The target is a bacterial riboflavin kinase: MPKLRGKVVSGMGNFSVWIERLRDHYLRKTGMLLFPGTLNLQLDEPWFVPAGSLRLEAAEYGGTVTVNIVPCSIFGRPAFILRTTANEEGRGHHPRTIIEIATDVKLRDAHQLKDGDCVEVEIASEAALS

The starting antibody Fv, numbered sequentially along each chain: VH: EVQLVQSGAEVKKPGASVKVSCKASGYTRTYYYMHWVRQAPGQGLEWIGGILTGDGKTVYRRKFQGRVTMTADTSTSTVYMELSSLRSEDTAVYYCARDSPVIPADVWGQGTLVTVSS VL: DVQVTQSPSSLSASVGDRVTITCRSSQSVLSYFDVDMLSWYLHKPGKAPQLLIYEASIRASGVPDRFSGSGSGTDFTLTISSLQPEDFATYYCMQEFNRVRTFGQGTKVEIK

Computed backbone of the complex, before any changes:
């Protein structure tokens, strides 16, 4: 199980609005009612979305942006790394050294996190998704 | 097919309040934005605010902050807009409009005329 | 508050004409996804507004291909390539920034 270690940072933009709008789509895709917000972690090295990862395709909701969805665990809690294809390809606001994590709670509040805190994330295997 | 049906026309005196309803049918999503937009005689469209159904989060245009309240009843698929301390310039047709996931205000109600006169 | 200005306020045109309407926002409408949060609506008296274009350039379902949108950031354009009799109406742009929406003042397209 790959592990990532990063520092909590404030992100750019407003991914929470998009999670709010697509809450029903993310529920169908992940089985989880996502809290409309992400925890952003700054990694020491780039992390790349695994080939064949789950995606919310733009066509599924009538938009223009595809989001990669990578199952993970943080604080023993099931979660998902969300990354747009634009960010993965280096065309977006966040470099590959930023990962954005969504789950069913606001992680900052649930675990009393502040900018600069170090956090570990475990990437789930695809076999655990079946 | 999604349809939005609004409550009927209202006549009010200055200083009163009005509460307009908007019932969604043919659509059962829990989390969506409903917006309210008005058009006064001879004027353009003016956004008042919106509510995210399911959790009740609201955003109001600053001009209406303190005079408008939006609420939702998910059990009846109905959203309400209440505007208080009415003035003659609040005379307008009031529309509800629903977002699809990423398409803003793609379905509109028929409009509700609110007339404020002494 | 964000200000949105349309130009022109009104215009006269004939069936078959190419019509161009511009919309300027006082600040960028580019979202987190690098999507321009700008839409265009058609409005006729006694009817509800009808969505034409969203995300600056995407036609809504059922909208004829004579309607097109372009632009980015603060400057946007609606083009009607060949005006039809049913296109005489008032057109509005609408921008969204951080959940707050603002309509332009409208452009009335009248028969010449």
């Amino acid at each position: 199980m790959p592990k990532l270690r990063g520092k909590v940072v404030s992100g750019m933009g407003n991914f929470s609005v998009w999670i709010e709008r697509l809450r029903d789509h993310y529920l169908r895709k992940t089985g989880m009612l996502l809290f409309p917000g992400t925890l952003n972690l700054q990694l020491d090295e780039p992390w790349f979305v695994p080939a064949g990862s789950l995606r919310l395709e733009a066509a599924e909701y009538g938009g223009t942006v595809t989001v990669n969805i990578v199952p993970c665990s943080i604080f023993g809690r099931p979660a998902f790394i969300l990354r747009t294809t634009a960010n993965e390809e280096g065309r977006g606001h966040h470099p590959r050294t930023i990962i954005e994590i969504a789950t069913d709670v606001k992680l900052r509040d649930a675990h009393q996190l502040k900018d600069g805190d170090c956090v570990e994330v475990e990437i789930a295997s695809e076999a655990a998704l079946s | 097919e999604v349809q939005l049906v609004q409550s009927g026309a209202e006549v009010k005196k200055p200083g009163a309040s009005v509460k307009v309803s908007c019932k969604a049918s043919g659509y059962t999503r829990t989390y969506y934005y409903m917006h309210w937009v008005r058009q006064a005689p001879g004027q353009g469209l003016e956004w008042i605010g919106g509510i995210l159904t399911g959790d009740g989060k609201t955003v109001y245009r600053r001009k209406f902050q303190g005079r408008v309240t939006m609420t939702a009843d998910t059990s009846t698929s109905t959203v309400y807009m209440e505007l208080s301390s009415l003035r003659s310039e609040d005379t307008a047709v009031y529309y509800c409009a629903r977002d699809s996931p990423v398409i803003p205000a793609d379905v509109w109600g028929q409009g509700t005329l609110v007339t404020v006169s002494s | 508050d964000v200000q949105v200005t349309q130009s022109p306020s009104s215009l006269s045109a004939s069936v078959g004409d190419r019509v161009t309407i511009t919309c300027r926002s006082s600040q960028s409408v580019l979202s987190y996804f690098d999507v321009d949060m700008l839409s265009w609506y058609l409005h006729k008296p006694g009817k509800a507004p009808q969505l034409l274009i969203y995300e600056a350039s995407i036609r809504a379902s059922g909208v004829p291909d004579r309607f097109s949108g372009s632009g980015s950031g603060t400057d946007f354009t609606l083009t009607i390539s060949s005006l039809q009799p049913e296109d005489f109406a008032t057109y509005y742009c609408m921008q969204e920034f951080n959940r707050v929406r603002t309509f332009g003042q409208g452009t009335k397209v009248e028969i010449k």

All structures and outcomes here come from comparing computer predictions, and none is measured.

What does heavy-chain R29->K + Y33->F + light-chain F33->S do to the starting design?

Result: The modelled interface deteriorates, and the starting design remains the reference. There, heavy-chain Y33 hydrogen-bonds to target E20, and light-chain F33 sits against target F15, W18, V65, V67 and T84. Removing the tyrosine's hydroxyl or the phenylalanine's ring could be costly, but the variant cannot be placed reliably enough to tell.

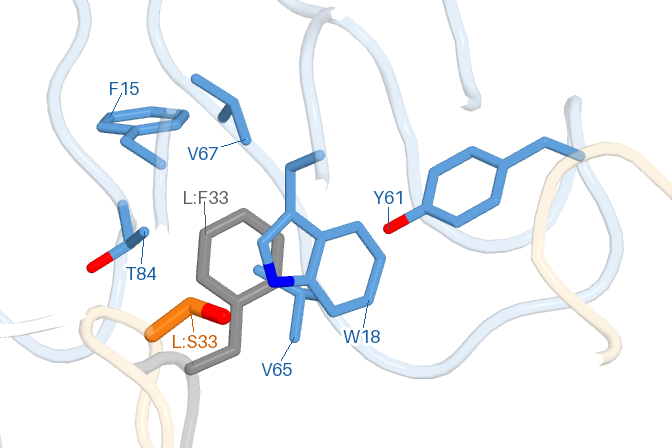
Light-chain F33->S, with the old side chain gray, the new one orange, and target residues including F15, W18 and V65 blue. These views use one predicted model apiece and draw its polar contacts as dashes; the text goes by what most predictions agree on, which may be fewer bonds.

How does heavy-chain P101->I + light-chain Y32->W + F33->L fare?

Result: This variant is a better predicted binder and becomes the reference. Heavy-chain I101 keeps the contact with target H25 and adds a backbone hydrogen bond to target R21. Light-chain W32 retains the tyrosine's hydrogen bond to target E100 and reaches target V67, L82 and T84, while the smaller L33 beside it keeps only target W18 and V65. The tryptophan seems to take over surface that the phenylalanine vacates, though no mutation can be credited alone.

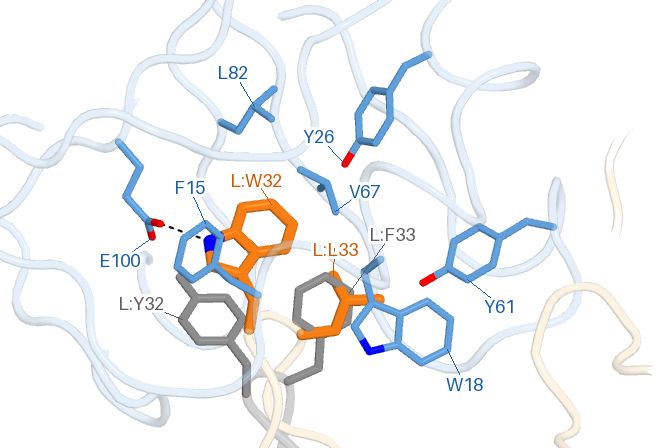
Light-chain Y32->W + F33->L among target F15, W18, V67, L82 and E100.

What follows from heavy-chain R29->Y + light-chain W32->Y + M37->L?

Result: The modelled interaction gets much weaker, and the reference stands. No dependable pose emerges. Heavy-chain R29 only grazes the target in the reference, so likelier causes are shrinking light-chain W32 or disturbing the fit of light-chain M37 against target W18.

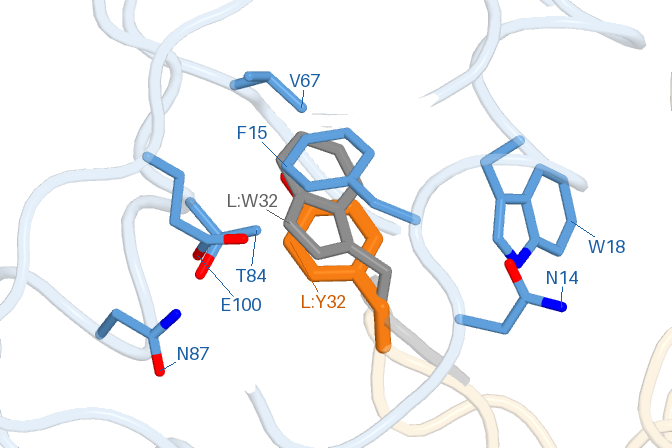
Light-chain W32->Y near target N14, F15, V67, T84 and E100.

What is the effect of light-chain F97->G alone?

Result: The variant is inferior by the score and is dropped. Light-chain F97 rests on G13 and N14 in a target loop. Glycine removes that ring and may loosen the antibody's own loop, although the new geometry is uncertain.

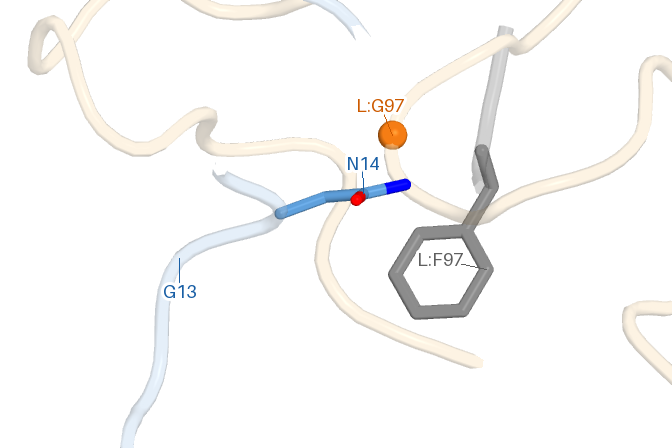
Light-chain F97->G beside target G13 and N14.

How does heavy-chain L52->G + light-chain M37->I + E96->Q compare with the reference?

Result: It is a far poorer predicted binder and is not kept. Light-chain E96 forms a salt bridge with target R21, which neutral glutamine cannot reproduce. Branched isoleucine may also fit target W18 less well than methionine, whereas heavy-chain L52 has little contact to lose. Without a trustworthy pose, these remain inferences.

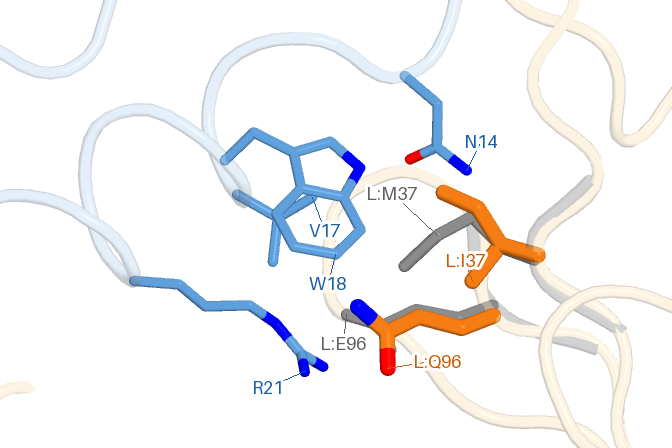
Light-chain M37->I + E96->Q laid onto the reference pose, with target N14, V17, W18 and R21.

What happens with light-chain W32->Y + L33->N?

Result: The modelled interface deteriorates sharply, leaving the reference in place. The two original side chains cover a largely nonpolar target patch that includes F15, W18, V65, V67 and L82. A smaller ring and a polar amide probably cover it poorly, but the prediction settles on no clear arrangement.

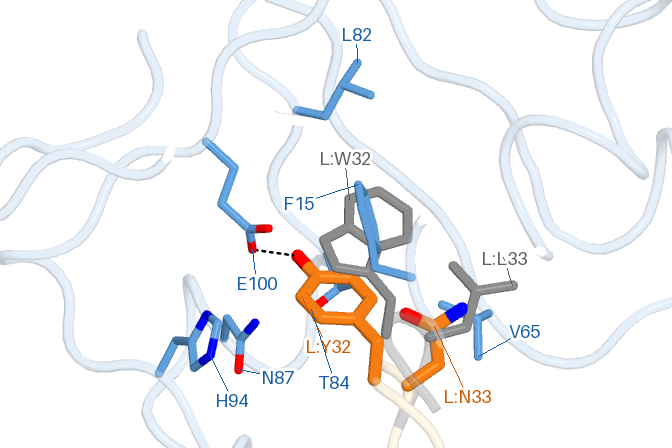
Light-chain W32->Y + L33->N with target F15, V65, L82, T84 and E100.

And with heavy-chain Y33->A + light-chain R101->N?

Result: By the score this variant is far inferior, so neither mutation is retained. Alanine lacks both the ring and the hydroxyl with which heavy-chain Y33 holds target E20. Asparagine removes a positive charge near target R21, yet any relief from repulsion appears insufficient. How the variant sits on the target is unresolved.

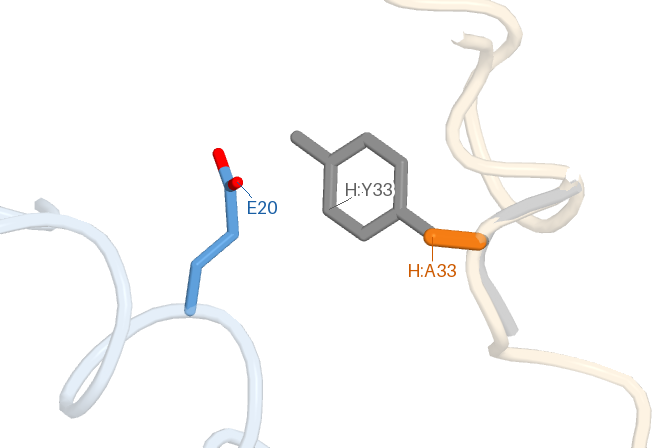
Heavy-chain Y33->A superimposed on the reference pose, next to target E20.

Where does heavy-chain I101->Q + light-chain M37->H lead?

Result: The modelled interaction becomes much weaker, and the reference is unchanged. Heavy-chain I101 lies against target H25, and light-chain M37 against target W18. More polar replacements may spoil this packing, though there is no reliable structure to confirm it.

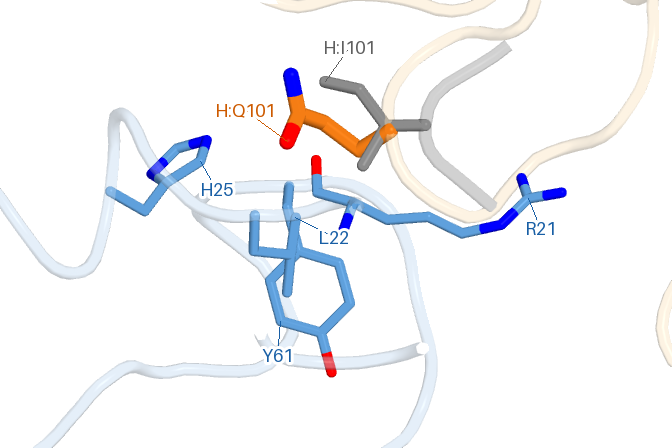
Heavy-chain I101->Q near target R21, L22, H25 and Y61.

What does light-chain M37->E do by itself?

Result: The modelled interface improves, making this the new reference. Where methionine simply leans on target W18, glutamate hydrogen-bonds to it and forms a salt bridge with target R21. This apparently outweighs the contacts lost between heavy-chain D99 and target R21, heavy-chain I101 and target H25, and light-chain V35 and target W18. A carboxylate suits a site beside an indole NH and an arginine, and the leucine, isoleucine and histidine tried here in combinations all lack its negative charge.

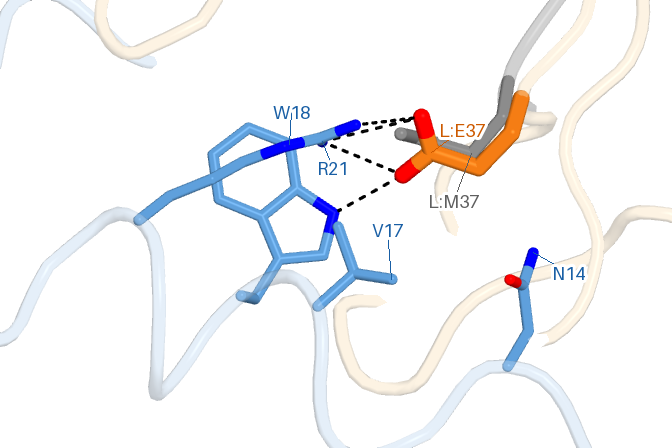
Light-chain M37->E with target N14, V17, W18 and R21.

How does the design respond to heavy-chain Y31->F + light-chain S31->G?

Result: It becomes a much poorer predicted binder, and both mutations are discarded. Glycine loses the serine's hydrogen bond to target W18, and the heavy-chain ring shifts from target R23 to target L33. Light-chain D34 also loses contacts with target G92 and H93, suggesting that the serine helps position its whole loop.

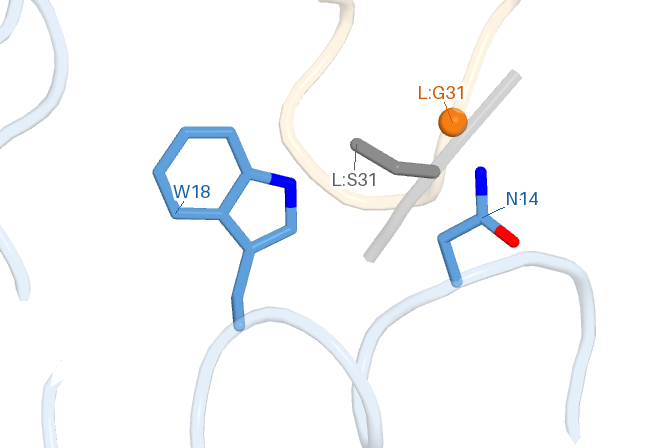
Light-chain S31->G beside target N14 and W18.

What comes of light-chain D34->I + V35->I?

Result: The modelled interface deteriorates greatly, so the reference holds. Light-chain D34 hydrogen-bonds to both the backbone and the side chain of target H93, which an isoleucine side chain cannot do. Since light-chain V35 makes only marginal contact, losing the aspartate is the likelier cause, but the variant's placement is uncertain.

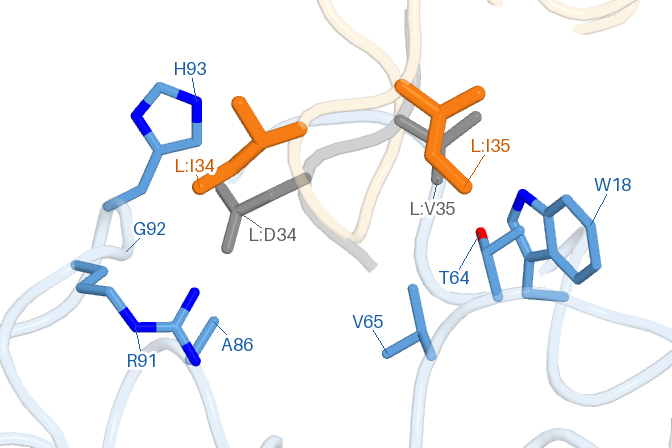
Light-chain D34->I + V35->I near target W18, V65, A86, G92 and H93.

What about heavy-chain Y31->R + light-chain R99->Y?

Result: The modelled interaction gets stronger, and the variant takes over as the reference. Heavy-chain R31 still lies against target R23, despite their like charges, and adds a salt bridge to target D24. Light-chain Y99 gives up the arginine's hydrogen bond to target S16 and salt bridge to target E20, instead covering V17 and E20 on that helix and hydrogen-bonding to E20. Elsewhere, light-chain E55 gains a hydrogen bond to target T64, while light-chain N98 loses one to target N14. Either mutation, or both, could supply the gain.

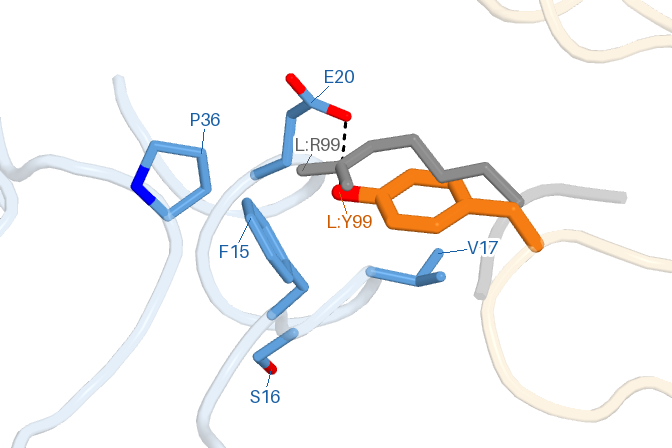
Light-chain R99->Y with target F15, S16, V17, E20 and P36.

How does heavy-chain R31->Y + light-chain E37->M turn out?

Result: It is far inferior by the score, and the reference stays. Both restored starting residues still touch their target partners, R23 and W18 respectively, but the salt bridge to target D24 and the hydrogen bond to target W18 disappear. Packing alone seems a poor substitute for at least one of these polar contacts.

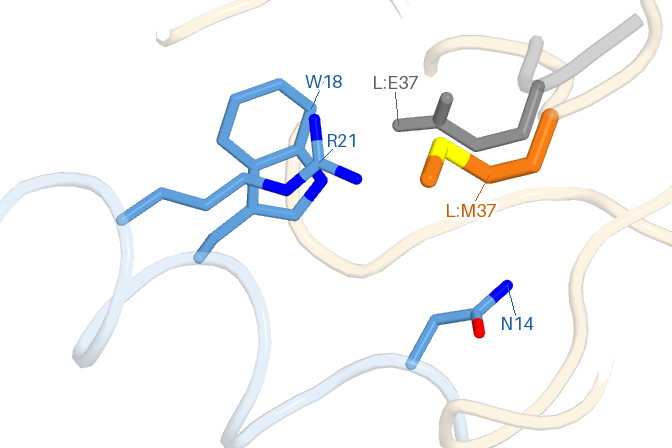
Light-chain E37->M next to target N14, W18 and R21.

What does light-chain S31->H + L33->W + Y99->L bring?

Result: The modelled interaction is much weaker, and the variant is set aside. Light-chain W33 touches more of the target's nonpolar patch, and heavy-chain R31 gains a salt bridge to target E20. However, light-chain positions 31, 99 and 34 lose hydrogen bonds to target W18, E20 and the H93 backbone, respectively. The added bulk apparently fails to compensate and may itself displace the loop.

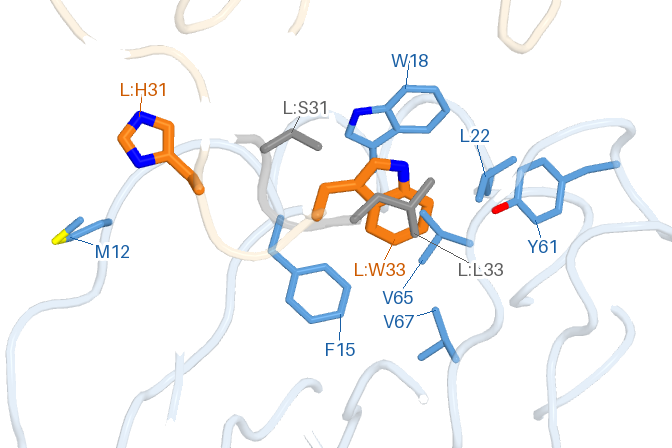
Light-chain S31->H + L33->W among target F15, W18, L22, V65 and V67.

The best design overall carries heavy-chain Y31->R + P101->I and light-chain Y32->W + F33->L + M37->E + R99->Y. It is a far better predicted binder than the start, with an interface modelled at moderate confidence.

Its sequence: VH: EVQLVQSGAEVKKPGASVKVSCKASGYTRTRYYMHWVRQAPGQGLEWIGGILTGDGKTVYRRKFQGRVTMTADTSTSTVYMELSSLRSEDTAVYYCARDSIVIPADVWGQGTLVTVSS VL: DVQVTQSPSSLSASVGDRVTITCRSSQSVLSWLDVDELSWYLHKPGKAPQLLIYEASIRASGVPDRFSGSGSGTDFTLTISSLQPEDFATYYCMQEFNYVRTFGQGTKVEIK

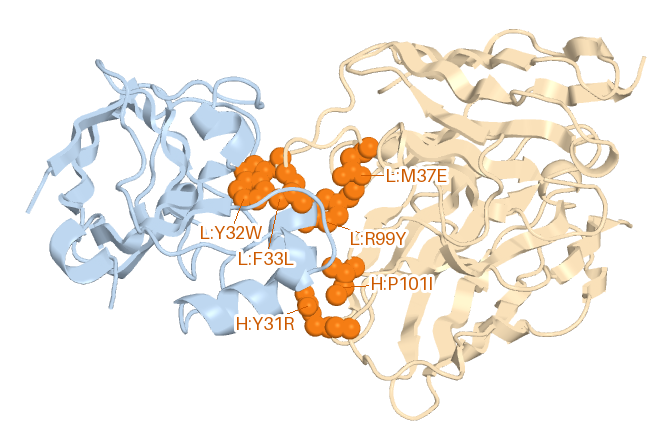
The whole final complex, with the target pale blue, the binder pale orange and the side chains that differ from the start as orange spheres.

What, then, does this target want from a binder?

The predictions favor a first light-chain binding loop that combines nonpolar cover with well-placed hydrogen bonds. Tryptophan at 32 lies against target M12, I19 and L82 and bonds to target E100, while a medium-sized leucine at 33 meets target W18, Y61 and V65. Around them, serine at 31 and glutamate at 37 bond to target W18, and aspartate at 34 bonds to target T84 and H93. The glutamate is the only gain isolated by a single mutation, although its salt bridge to target R21 is absent from the final model.

Along the target's charged helix, the predictions favor complementary partners: heavy-chain Y33 and K57 and light-chain Y99 for target E20, acidic heavy-chain D99 and light-chain E96 for target R21, and heavy-chain R31 for target D24.

In the light chain they disfavor glycine at 97, small polar residues at 33, a smaller ring at 32 once the neighboring phenylalanine is gone, and replacing the serine at 31 or the acids at 34, 37 and 96. Removing the tyrosines that bond to target E20 also looks unfavorable. Most of these cautions rest on combined mutations, so they are less certain for any one position.